Reshaping a minibinder against a tail terminator

The target is a tail terminator from Xanthomonadales, possibly one domain of it: MMPISERVMAAVLDQLSTITLANGYETDAGANAKRLMPSAELDGLPALVLTETSELPNQGSATDNSASMSIALGFAVELHGAPDAEDTPAWLGRARADVKRCLLGWSAGLTGDRKRGVRDADGQIGPITYLGSDLVAQPKGAYTAAINVRFVCTYKETFGDPYH

The starting design is a 71-residue minibinder: RTFIEYLRAARGDPAEFQFIVVAFIAMNPDDAAMLREGYEGALELGREDPSPEVDDAIERLRRALEEAERS

The two are predicted to dock like this:
Amino acid sequence: MMPISERVMAAVLDQLSTITLANGYETDAGANAKRLMPSAELDGLPALVLTETSELPNQGSATDNSASMSIALGFAVELHGAPDAEDTPAWLGRARADVKRCLLGWSAGLTGDRKRGVRDADGQIGPITYLGSDLVAQPKGAYTAAINVRFVCTYKETFGDPYH
Amino acid sequence: RTFIEYLRAARGDPAEFQFIVVAFIAMNPDDAAMLREGYEGALELGREDPSPEVDDAIERLRRALEEAERS
């Protein structure tokens, strides 16, 4: 049995895995999508690595007697380009755009509803928000070949039961 | 108040500051009083250590407060 937070991350990873040229994206970044925590060795490049970064519970009001509790879940998509490819900077830009389209479009649906969230995912995912992106630290002397694309979503748990 | 405690602990970590603010907005979108209190606290803490992430977070909170007050 997986906790809701892991079901949410699994759903996000499955969605990121659709980022392929065959599915109409500008890259195949989703063809090598994986969860690695902590800093495990990458098994091939280019790669897309999904990492949970932060969790924050809703503090709620003192009068909240609901059986459910809202959780904010921070996560990042690390995009690692091939170090020897001349087009790696452009690829990283396209891959970042693909990730943003993939996740934000999934959340907003066909009508572009920024308050929608993912209605048909197991555990129902609240609206996905883009926080920005950063360069990932590289070994000494290496050209920067990775970016970190950050997001937040929400989900609900039964109070006292993170599995339901 | 607990939001402000989380933010104070995140000083020096702009990405965490931003995450906390965005989470706060997402979980309290219609509570104008809470958003206003949070905005005033975030402004105070943000002045001490400005950065693109902190500035973005504060602007998101300002917009969320305006939205909640219109509703």

The site lies mostly on target strands. From the binder's second helix, F19 covers target S54, E55, L56, A72, G74 and V152, flanked by V22, A23 and M27, while E16 and Q18 supply hydrogen bonds. All structures and outcomes here are computed, not measured. Each round mutates the baseline, the best design so far. Mutated residues are always the binder's, and the partners they touch are the target's.

Problem: R11 has no steady contact, E16 hydrogen-bonds to S54, and M27 rests on P57, N58, S70 and A72. What follows from R to P at position 11, E to Q at 16 and M to R at 27?

Solution: The calculation strongly disfavors the trio and finds no reliable pose. Charge in methionine's snug spot is one possible cause.

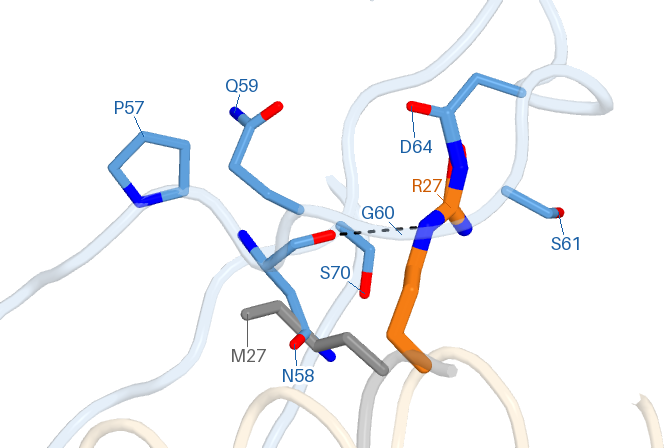
M to R at 27 near target P57, N58 and S70, with the old side chain gray, the new orange and the target blue. Only one of the repeated predictions is pictured each time, with dashes for its possible hydrogen bonds; the text follows the consensus of the predictions, so the two can differ.

Problem: Y6 leans on L56, and N28 grazes N58. How do Y to T at position 6 and N to L at 28 fare?

Solution: Predicted binding hardly changes. T6 only brushes L56 and L28 stays marginal, suggesting the tyrosine ring is dispensable.

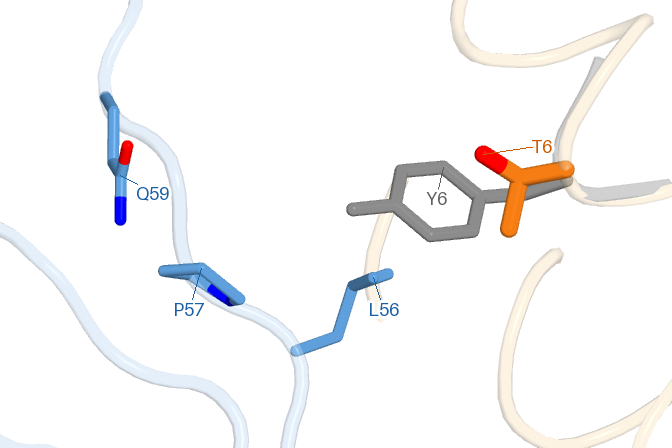
Y to T at 6 near target L56, P57 and Q59.

Problem: E16 bonds to S54, and V22 meets T129, L131 and V152. What about E to L at position 16 with V to L at 22?

Solution: A much weaker binder is expected, with no dependable pose. Leucine's side chain cannot hydrogen-bond at 16 and may crowd 22.

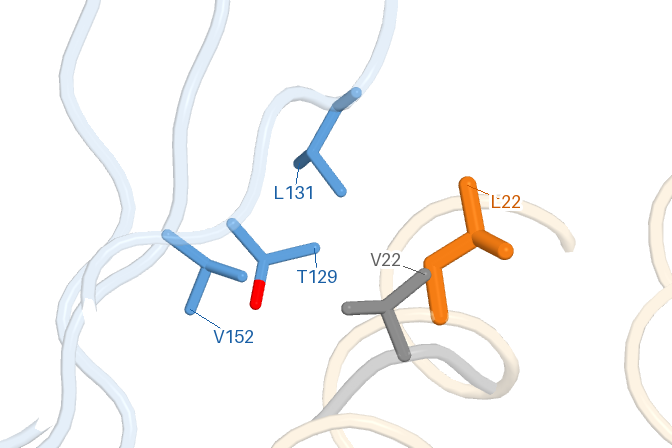
V to L at 22 near target T129, L131 and V152.

Problem: E53, in the fourth helix, skims R150. What does E to R at position 53 do?

Solution: The calculation is essentially indifferent. R53 forms a salt bridge with D134 but sits near positive R150, so attraction and repulsion may cancel.

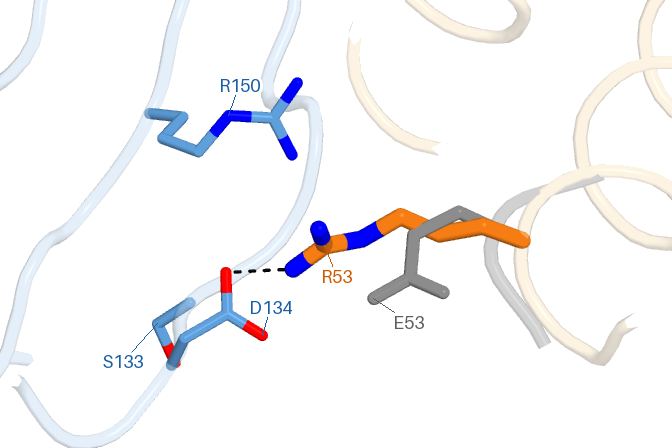
E to R at 53 near target D134 and R150.

Problem: F19 and V22 lie against the strands, while A26 just reaches T154. How about F to P at position 19, V to L at 22 and A to Y at 26?

Solution: These are predicted to destabilize the complex severely, leaving its arrangement uncertain. Proline removes the ring and tends to break helices, making it a natural suspect.

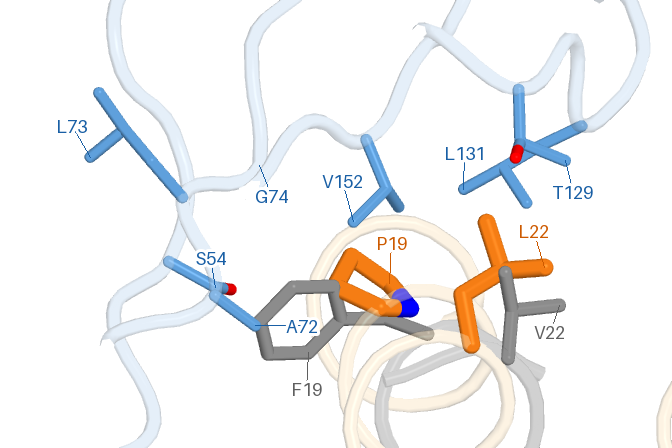
F to P at 19 and V to L at 22, overlaid on the earlier pose near target A72, L131 and V152.

Problem: With A26 only grazing T154, what comes of A to M at position 26?

Solution: This variant is predicted to bind more tightly and becomes the baseline. M26 settles against V152, C153 and T154. Its flexible, nonpolar chain probably covers surface that alanine cannot reach.

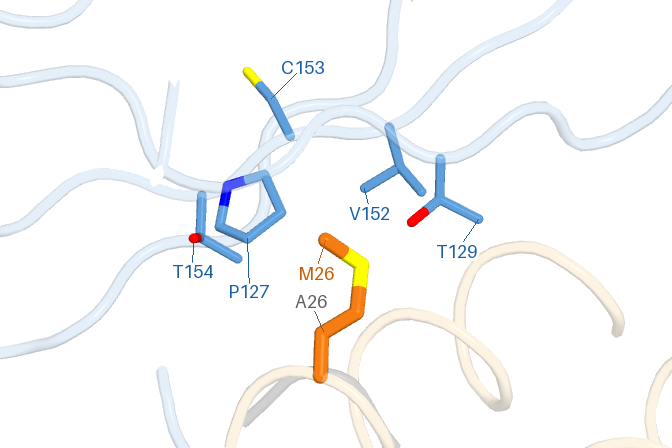
A to M at 26 near target V152, C153 and T154.

Problem: Y6 touches L56, and F19 spans the patch from S54 to V152. What happens with Y to L at position 6 and F to M at 19?

Solution: Predicted binding is far weaker. L6 shifts to Q59, and M19 touches L56, L131 and V152 but misses S54, E55, A72 and G74. Since threonine is tolerated at 6, losing the flat ring at 19 is the likelier cause.

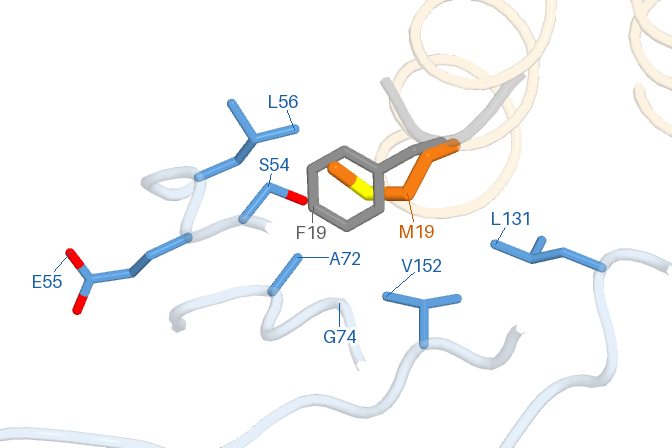
F to M at 19 near target L56, A72, G74 and V152.

Problem: I20 makes glancing contact with L56. What is the effect of I to V at position 20?

Solution: The computed outcome is about level, so I20 stays. V20 sits more closely on L56, apparently to little effect.

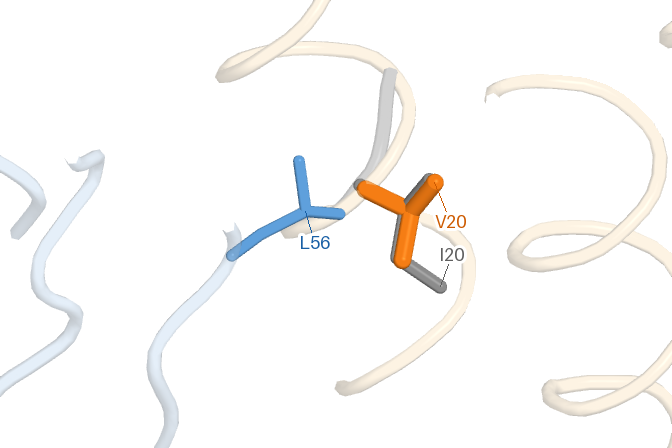
I to V at 20 beside target L56.

Problem: F3 brushes Q59, A23 lightly meets L56 and A72, and N28 has no stable partner. What of F to S at position 3, A to V at 23 and N to T at 28?

Solution: The set is heavily disfavored by the calculation, with no convincing pose. Branched valine may not fit at 23, though removing F3 could also loosen the binder's fold.

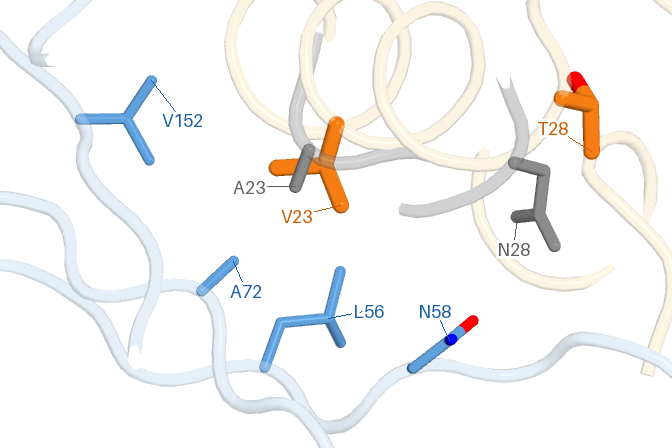
A to V at 23 and N to T at 28 near target L56, N58 and A72.

Problem: Y6 rests on L56, D30 has no lasting contact, and R60 bonds to Y130's backbone. Where do Y to R at position 6, D to G at 30 and R to W at 60 lead?

Solution: They are expected to give a far weaker binder. R6 keeps L56 and bonds to P57's backbone, while G30 and W60 hold nothing steadily. Losing R60's bond may contribute, but the contacts hardly explain so large a drop.

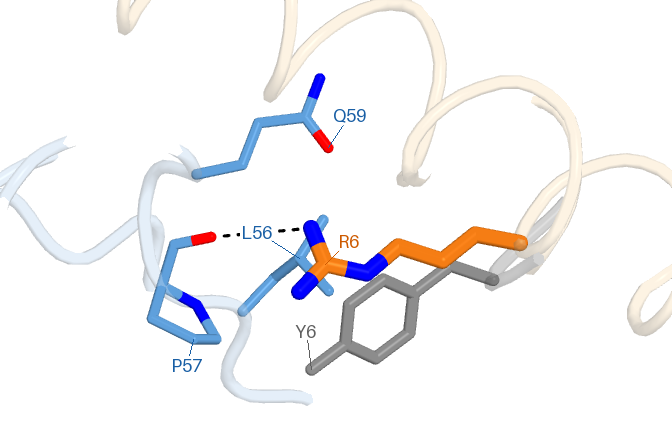
Y to R at 6 near target L56, P57 and Q59.

Problem: M26 covers V152, C153 and T154, and N28 remains unpartnered. How does the design take M to K at position 26 and N to L at 28?

Solution: The complex is predicted to be greatly destabilized, with no trustworthy pose. L28 looked harmless earlier, which points to lysine's charge on a patch that suits methionine.

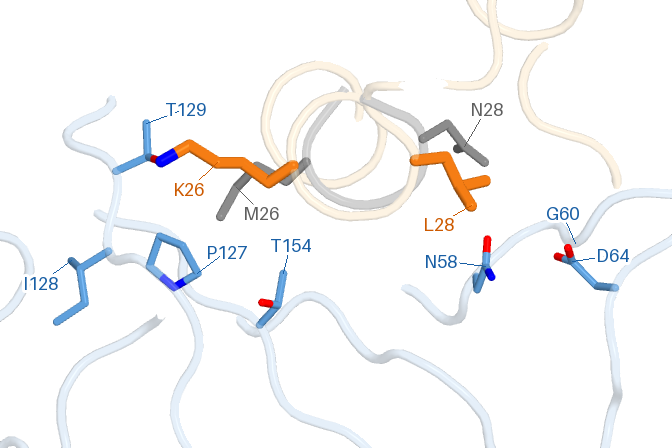
M to K at 26 and N to L at 28, overlaid on the earlier pose near target N58, T129 and T154.

Problem: A15 skims R150, and E16 bonds to S54. What results from A to N at position 15 and E to Q at 16?

Solution: The calculation favors the pair, and both enter the baseline. N15 lies against R150 and hydrogen-bonds to it and D134, while Q16 keeps the S54 bond. An amide both donates and accepts, plausibly suiting these opposite charges, though neither mutation is tested alone.

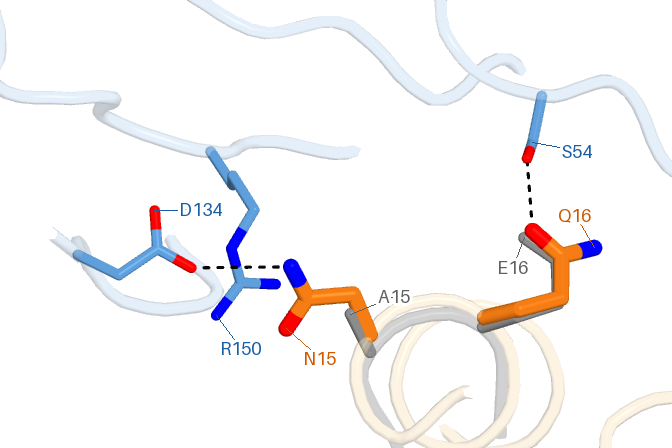
A to N at 15 and E to Q at 16 near target S54, D134 and R150.

Problem: F19 holds its broad patch, M26 stretches from T129 to T154, and M27 meets N58, S70 and A72. What about F to T at position 19, M to E at 26 and M to F at 27?

Solution: Much weaker binding is predicted, and the pose is unresolved. Lost coverage at 19, charge at 26 or rigid bulk at 27 could each be responsible.

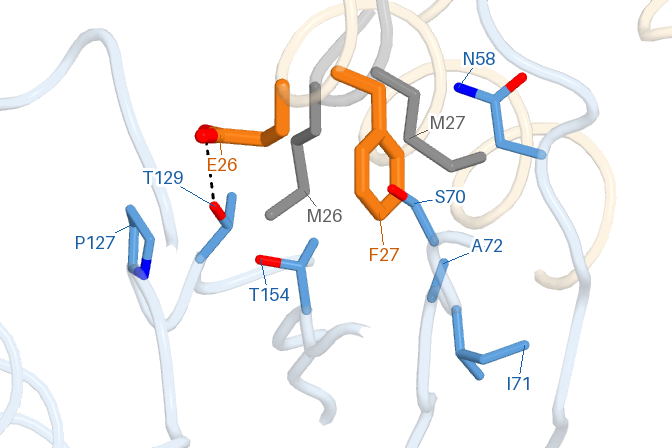
M to F at 27 and M to E at 26 near target S70, A72, T129 and T154.

Problem: I4 and P29 lack steady partners, while M27 touches N58, S70 and A72. How do I to V at position 4, M to L at 27 and P to D at 29 play out?

Solution: A stronger binder is expected, and all three join the baseline. L27 adds L56 and I71, and F19 and A23 gain contact, although V22 leaves T129 and V152 and R60 loses its bond. Leucine may seat the helix better, but V4 and D29 could help without touching the target.

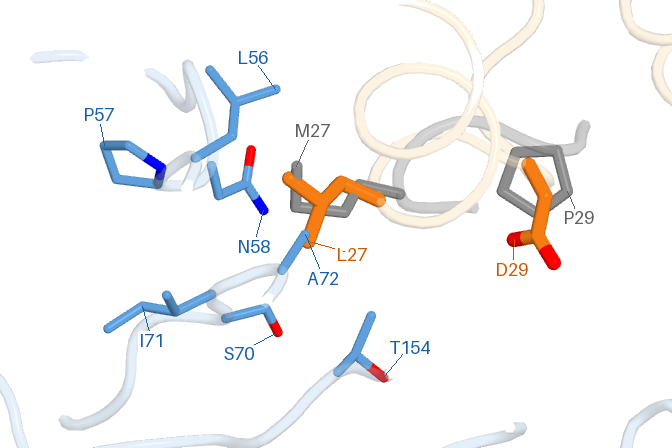
M to L at 27 and P to D at 29 near target L56, N58, I71 and A72.

Problem: A23 now sits against L56. What does A to Y at position 23 bring?

Solution: This lone mutation is strongly disfavored by the calculation, and no credible pose emerges. As with the earlier valine variant, there is probably too little room.

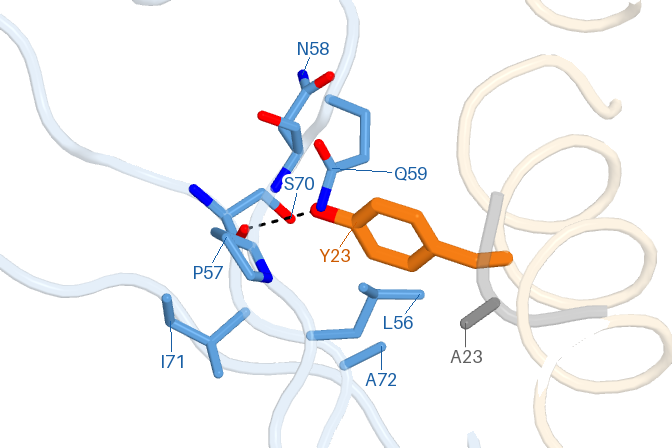
A to Y at 23 near target L56, N58 and A72.

Problem: N15 bonds to D134 and R150, Q18 bonds to R150 and L131's backbone, and E53 has no steady partner. What follows from N to A at position 15, Q to N at 18 and E to S at 53?

Solution: The variant is predicted to bind more weakly. A15 merely brushes R150, the shorter N18 keeps only the backbone bond, and S53 stays unengaged. The thinned polar network is the likely cost.

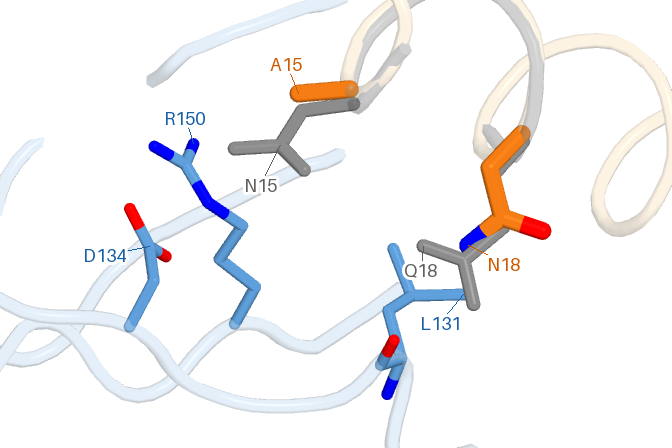
Q to N at 18 and N to A at 15 near target L131, D134 and R150.

Problem: N15 bridges D134 and R150, and F19's patch now includes L131. What comes of N to Q at position 15 and F to E at 19?

Solution: Expect a weaker binder. Q15 keeps the D134 bond but loses the one to R150, and Q16 lets go of S54. E19 gives up most of the ring's packing but bonds to target T53 and S54, which, with R60's restored bond, may soften the loss.

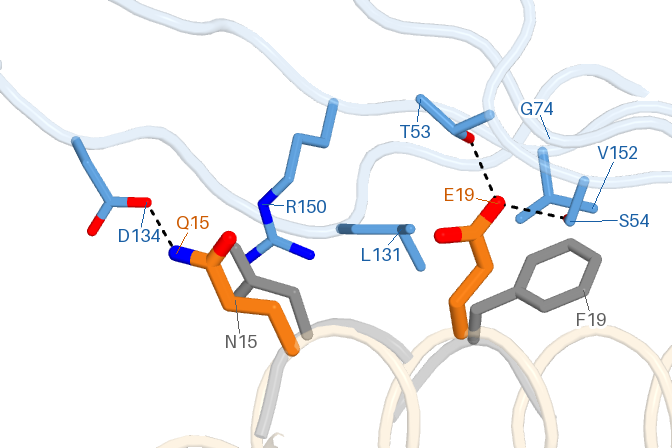
F to E at 19 and N to Q at 15 near target T53, S54, D134 and R150.

The best design overall carries V4, N15, Q16, M26, L27 and D29. It has a confidently modelled interface and is predicted to bind far more tightly than the start: RTFVEYLRAARGDPNQFQFIVVAFIMLNDDDAAMLREGYEGALELGREDPSPEVDDAIERLRRALEEAERS

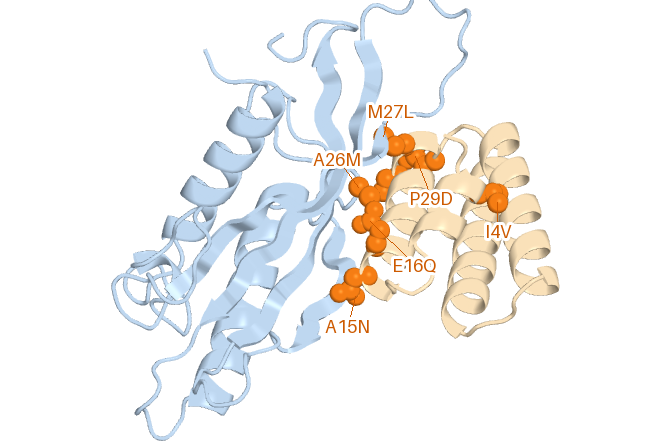
The final complex, target pale blue and binder pale orange, with side chains that differ from the start as orange spheres.

For this target, the predictions favor a helix with a nonpolar face laid across the strands: phenylalanine at 19 over L56, A72 and G74, valine at 22 beside L131, a small alanine at 23, methionine at 26 along V152 to T154, and leucine at 27 by I71. At the polar edge they favor amides, with N15 and Q18 engaging the target's D134, R150 and L131 backbone, and Q16 reaching S54. They argue against bulk at 23 and, less conclusively because those mutations come in groups, against replacing F19 or putting charge at 26 or 27.